The target was a tail assembly chaperone from an unclassified Caudoviricetes phage.

Its sequence: MATKKADKLPPFSSLPGHELLAPPHSLRPSKRMRLTSVLEPFMGDTADDVNLLAVLADVMEALEDGGFVKDLDAWDKFYDDSDMEDIINLVMAYAGEAAGAKN

The starting minibinder: SKKEVQKELNSFFFKLGDEAAGKGLKKRELIKLFAKIERLIGFGVKNNLSEEEFEKLLNKLRKESGEELSPLIAENFKRFVEFFRKLREAAA

Folding the sequences together gives this model.
Amino acid sequence: MATKKADKLPPFSSLPGHELLAPPHSLRPSKRMRLTSVLEPFMGDTADDVNLLAVLADVMEALEDGGFVKDLDAWDKFYDDSDMEDIINLVMAYAGEAAGAKN
Amino acid sequence: SKKEVQKELNSFFFKLGDEAAGKGLKKRELIKLFAKIERLIGFGVKNNLSEEEFEKLLNKLRKESGEELSPLIAENFKRFVEFFRKLREAAA
Repeated sequence: MATKKADKLPPFSSLPGHELLAPPHSLRPSKRMRLTSVLEPFMGDTADDVNLLAVLADVMEALEDGGFVKDLDAWDKFYDDSDMEDIINLVMAYAGEAAGAKN
Repeated sequence: SKKEVQKELNSFFFKLGDEAAGKGLKKRELIKLFAKIERLIGFGVKNNLSEEEFEKLLNKLRKESGEELSPLIAENFKRFVEFFRKLREAAA
């Protein structure tokens, strides 16, 4: 059911910036649940009604605080070098992998 | 409609963020600032604040944003108040 726009995204591992994040399947269950909860507004049709920037900022903090960002300097540079849409696409693809990964 | 105004606000944030990053501001910090503004708009709509009440809160955020980011709020102050007004109207 998150098939509308998310189905059109390339796999997470093929997107620019994917190498800067820990694989979504490597998350412990408790961290996956918390991350999925923050990301859930991105995953559904309600994404149009959600504060996208607020959710993006929350995801950024969750990833950084959780230690999923391997190199913070490279991550900052990725943000500066990428359009906002590219950043959002990467985050949405990550969320899709995390939501679909059981282990 | 609320949906159309929200899409306009998102587009405005994207354009402003990309432009400001092109001038040397850090996009990561811009995203954090925009999130605060977006949350403030949502708070004002949910609690049915007047424009004057929203303006006071936005101005407080501007003063708290530091030398690099506060001009961004100042230069776009009227636009953010306009988005608040439109979203509040659409939610009524």

Nothing here was measured; every structure and every effect on binding was predicted.

The first mutant was I31L+E38Q. Binder I31 lay against target L56, A57, M60 and M84, while binder E38 hydrogen-bonded to the target backbone at L52, L53 and A54. Against the starting design, the pair likely lost heavily on binding. L31 traded target A57 for Y79, and Q38 only grazed target V50. The missing backbone bonds were a plausible cause.

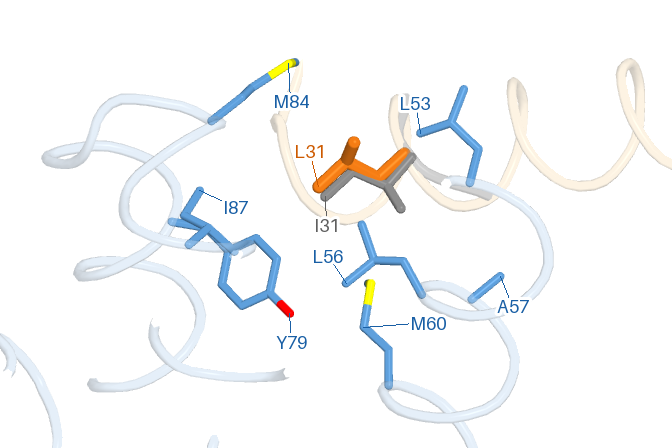
I31L near target L56, A57, M60 and Y79, with the old side chain gray, the new orange and the target blue. Here and below, any dashes link polar atoms that lie close in one sampled model; some don't hold up in repeat predictions, and the text doesn't count them.

In D18Q+K26L, the old D18 touched target M84 near the like-charged D83, and K26 formed a salt bridge with target D80. Probably, the pair left the binder holding the target far less tightly. The mutant could not be placed reliably, so blaming the salt bridge remained a guess.

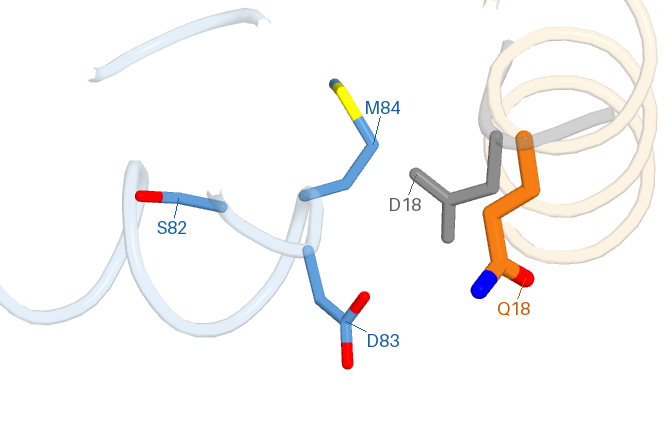
D18Q, laid onto the earlier design's pose, beside target S82, D83 and M84.

K27R+E38A changed the backbone-bonding E38 along with K27, which touched target Y79 and M84 and hydrogen-bonded to D80 and S82. The thing to know about this pair was that it weakened the predicted interaction. R27 kept target Y79 and S82 but lost D80 and M84, and A38 reached only target N51. Either loss could have mattered.

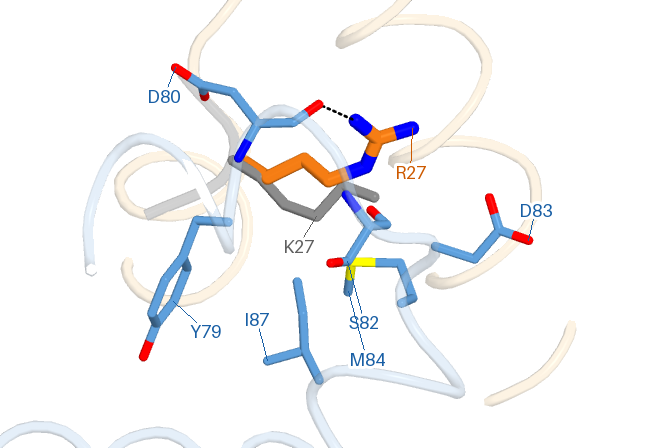
K27R beside target Y79, D80, S82 and M84.

Next, V5P+F14I was examined. V5 had no lasting target contact, and F14 rested on target M84 and I88. Predicted binding was enhanced, and this mutant became the running best. P5 stayed clear, I14 kept both partners, and binder Q6 gained target V50. Perhaps the first helix settled more comfortably, though neither substitution was tested alone.

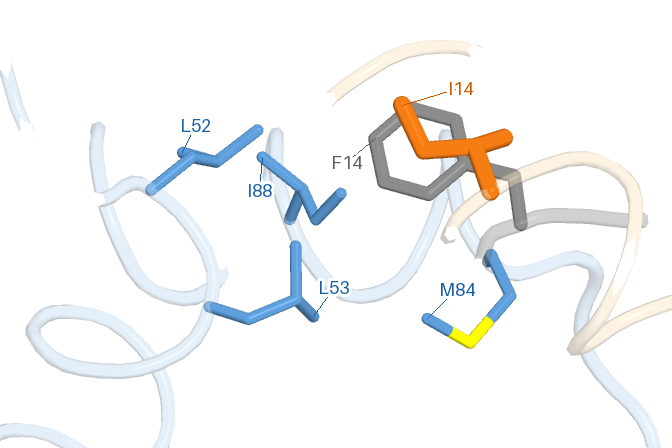
F14I beside target L52, L53, M84 and I88.

In K3A+L49F, K3 had touched target D48 and D49, while binder L49 sat in a loop outside the interface. Against the running best, the pair likely tied on binding and was set aside. A3 only brushed those aspartates and F49 found no partner, suggesting that the lysine contributed little.

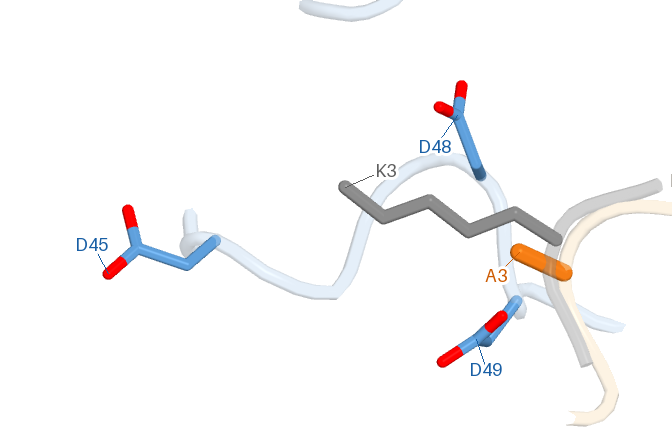
K3A beside target D45, D48 and D49.

F34K+A35E altered the second helix, where F34 leaned on target L53 and A35 skimmed target L53, A54 and A57. Probably, it left the binder gripping far less tightly. No dependable bound arrangement emerged. Placing two charges against a nonpolar patch may have been too costly.

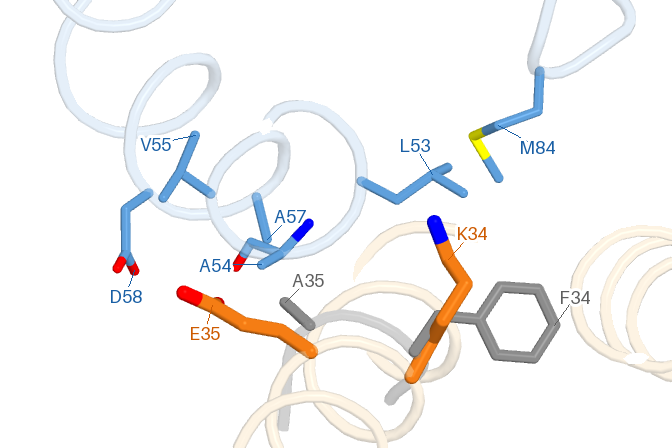
F34K+A35E near target L53, A54, A57 and D58.

In F13A+R28K, F13 had touched target L53, while R28 met target Y79 and formed salt bridges with E64 and D76. The thing to know was that the pair strengthened the predicted interaction, so it joined V5P+F14I in the running best. A13 still reached L53, and K28 kept both bridges while adding target M60. Binder Q6 gained a hydrogen bond to target N51, and binder A35 settled against target A54. Smaller side chains may together have allowed a closer fit.

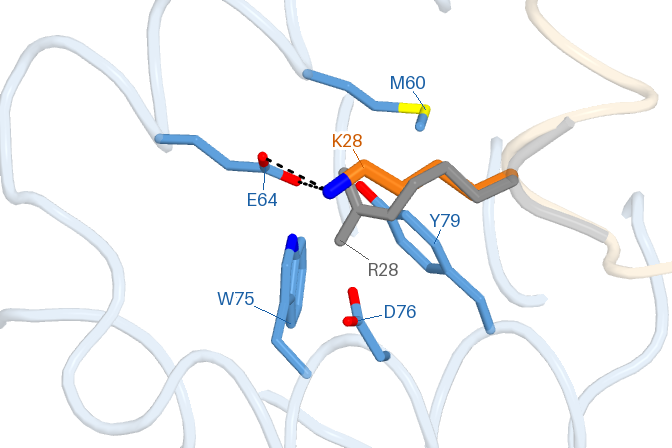
R28K beside target M60, E64, D76 and Y79.

Then N10V+K27R was examined. N10 hydrogen-bonded to the target backbone at V50 and L52, and K27 at Y79 and S82. Modelled binding was diminished. V10 touched target L52 and L53, but its side chain could not hydrogen-bond. R27 bonded to target D80 and S82 and left M84, while binder A13 and F34 lost target L53. Both original residues may have helped position the helices.

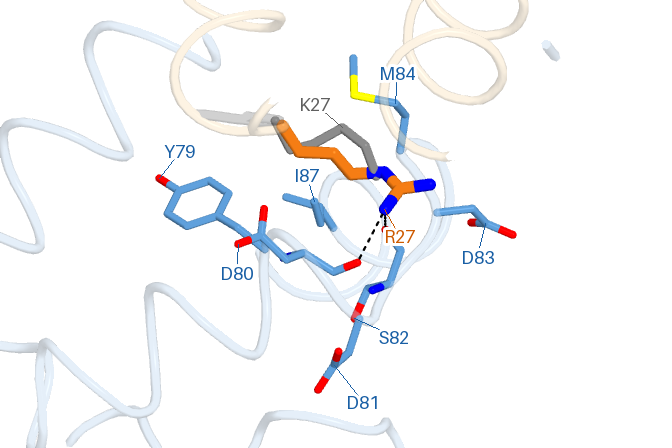
K27R beside target Y79, D80, S82 and D83.

In K7R+G42S, K7 had only grazed target D48, and G42 had no regular partner. Against the running best, the pair likely drew on binding and was not kept. R7 lay against target D48 and S42 hydrogen-bonded to target N51, perhaps gaining little over contact with water.

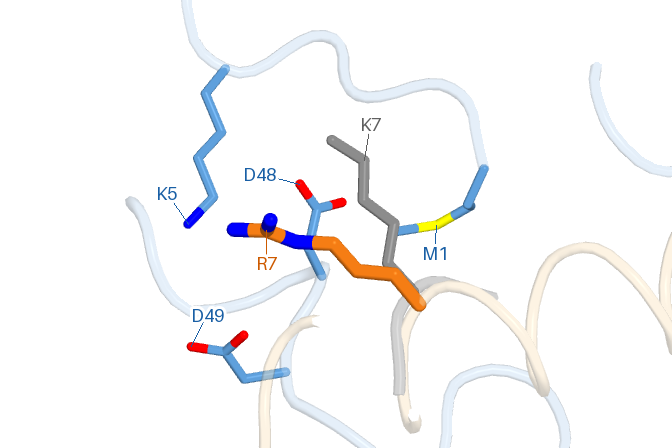
K7R beside target D48 and D49.

K2R+I31S changed K2, which brushed target D49, and I31, nestled among target L56, A57, M60 and M84. Probably, it left the binder attached far more loosely. R2 had no stable contact, S31 offered only a hydrogen bond to target Y79, and binder F34 lost target L53. As with leucine earlier, the result suggested that this nonpolar patch suited isoleucine's branched shape.

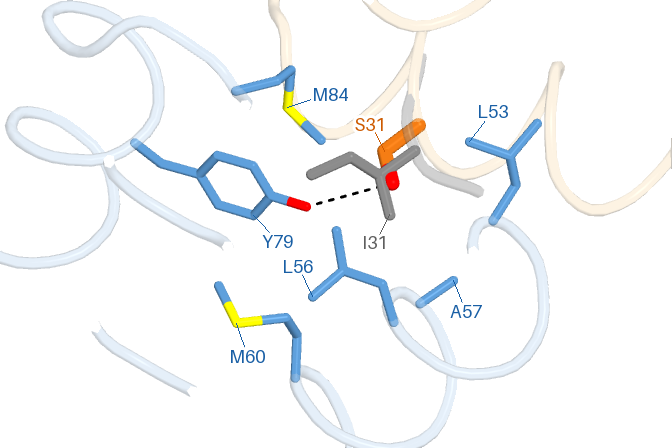
I31S among target L56, A57, M60, Y79 and M84.

In I14V+A35R, I14 had rested on target M84 and I88, and A35 on target A54. The point about this pair was that it greatly weakened the computed interaction. The shorter V14 hardly reached its partners. R35 formed salt bridges with target D58 and E61, but binder R39 lost its hold on target A54. The new charge pairs apparently could not repay the lost fit.

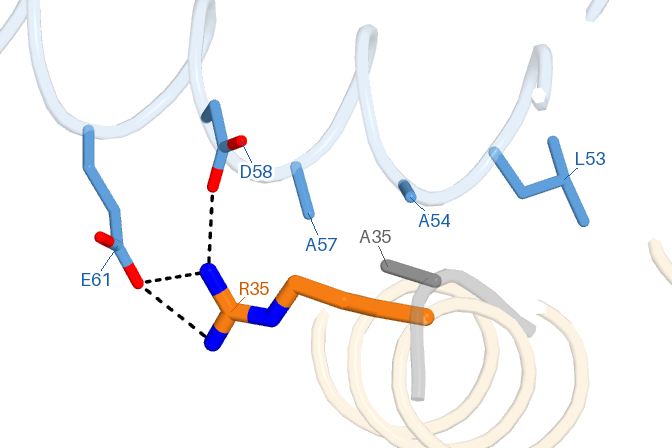
A35R beside target A54, A57, D58 and E61.

With K15R+K32R, two lysines without persistent target contacts were examined. Predicted binding was essentially unaffected, and the running best stood. R15 remained free, while R32 touched target M60 and paired with E61, a bridge perhaps too exposed to matter.

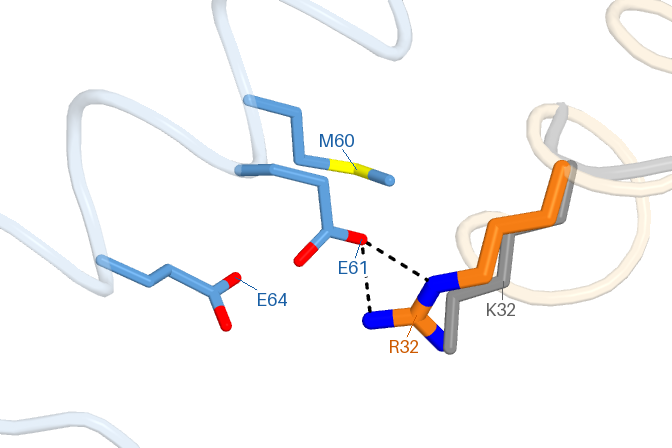
K32R beside target M60, E61 and E64.

N10W+E38W replaced two residues that hydrogen-bonded to the target backbone between V50 and A54. Against the running best, it likely lost on binding by a wide margin. W10 touched target L52, L53 and I88, and W38 touched target V50, N51 and L53, but neither kept the backbone bonds. Bulk seemed a poor replacement for them.

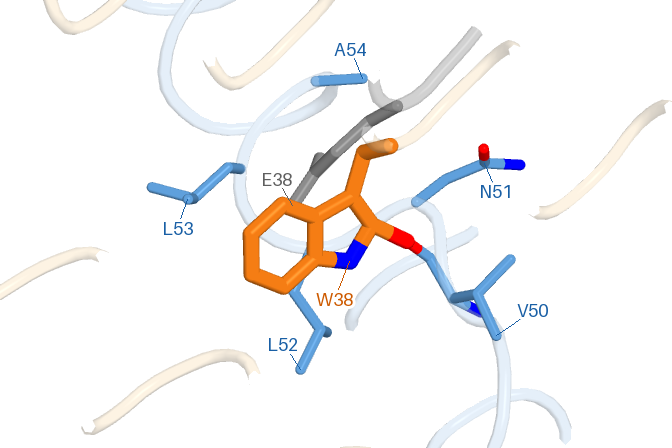
E38W beside target V50, N51, L52, L53 and A54.

G42S+S70A changed residues in the second and fourth helices, neither in regular contact with the target. Probably, it left the binder holding about as tightly, and it was not carried forward. A70 stayed clear, and S42 again bonded to target N51, apparently to little effect.

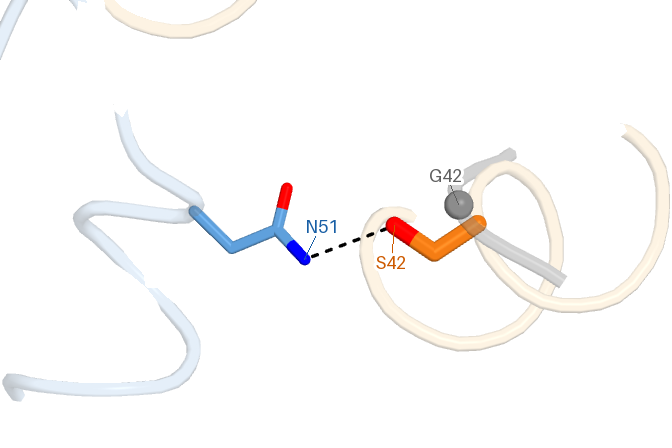
G42S beside target N51.

In A35G+G42S, A35 had rested on target A54, while G42 had no partner. The thing to know was that the pair left the predicted interaction much as it was, so the running best stayed. G35 only skimmed the target, and S42 bonded to target N51. The alanine's methyl group seemed dispensable.

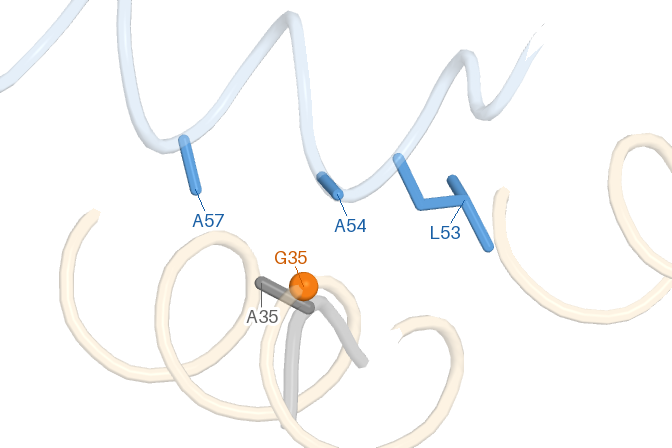
A35G beside target L53, A54 and A57.

Next, K7E+D18L was examined. K7 grazed target D48, while D18 touched target D83 and hydrogen-bonded to the backbone of M84. Expected binding was sharply diminished. E7 put a negative charge beside D48, L18 lost the backbone bond, and binder K27 slipped off target M84. Repulsion, the lost bond or both may have been responsible.

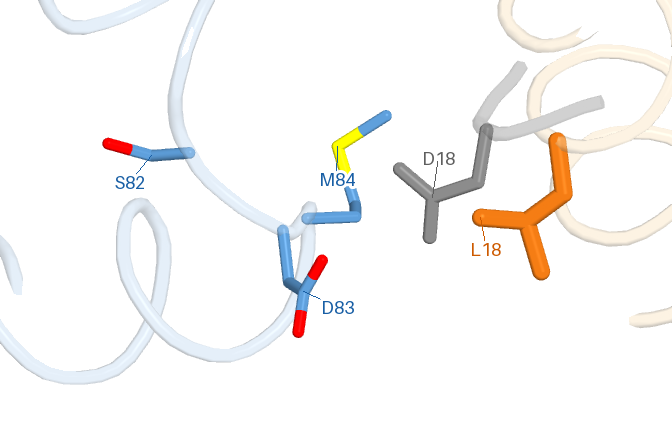
D18L beside target S82, D83 and M84.

In K26Y+E38Y, K26 had paired with target D80, and E38 had bonded to the target backbone from L52 to A54. Against the running best, the mutant likely fell far behind on binding. Y26 scarcely reached D80, Y38 lay along target N51 to A54 without hydrogen bonds, and binder Q6 and R39 lost bonds too. Every replacement of E38 had given up its backbone bonds, suggesting that the carboxylate mattered, although it was never changed alone.

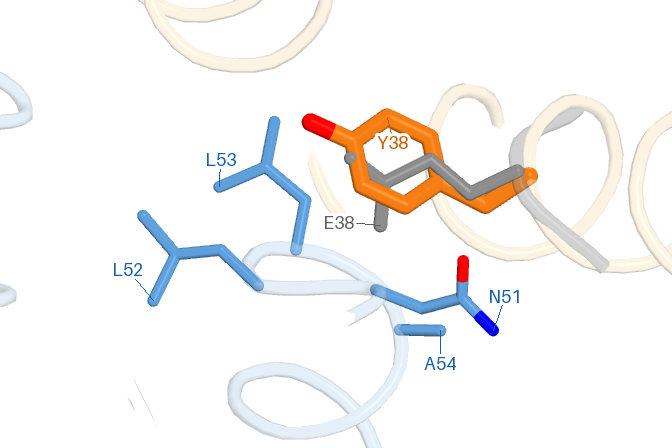
E38Y beside target N51, L52, L53 and A54.

The best design overall carried V5P+F13A+F14I+R28K and was predicted to bind better than the start, with a confidently modelled interface.

Its sequence: SKKEPQKELNSFAIKLGDEAAGKGLKKKELIKLFAKIERLIGFGVKNNLSEEEFEKLLNKLRKESGEELSPLIAENFKRFVEFFRKLREAAA

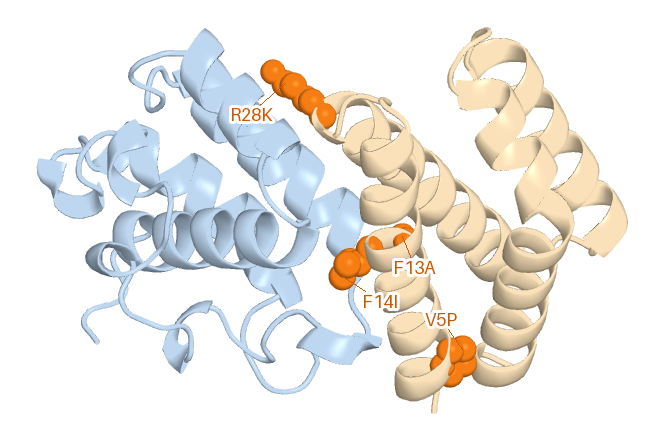
The final complex, with the target pale blue, the binder pale orange and the side chains of V5P+F13A+F14I+R28K as orange spheres.

The predictions favored a binder with a closely fitted nonpolar center: isoleucine at 31 against target L56, A57, M60 and M84, isoleucine at 14 against target M84 and I88, A13 and F34 against target L53, and a small residue at 35. Around it, they favored polar side chains that bonded to the target backbone, namely binder N10, D18, K27, R39 and especially E38. Positive charges at binder K26, K28 and R39 met the target's acids: D80, the E64 and D76 pair, and D58, respectively.

Because substitutions came in pairs, these preferences remained inferences. The predictions argued against trading backbone bonds for bulk, reshaping I31, shrinking position 14 below isoleucine, putting arginine at 27, or placing charges at 34 and 35. Extra contacts from binder positions 7, 32 and 42 brought no clear predicted gain.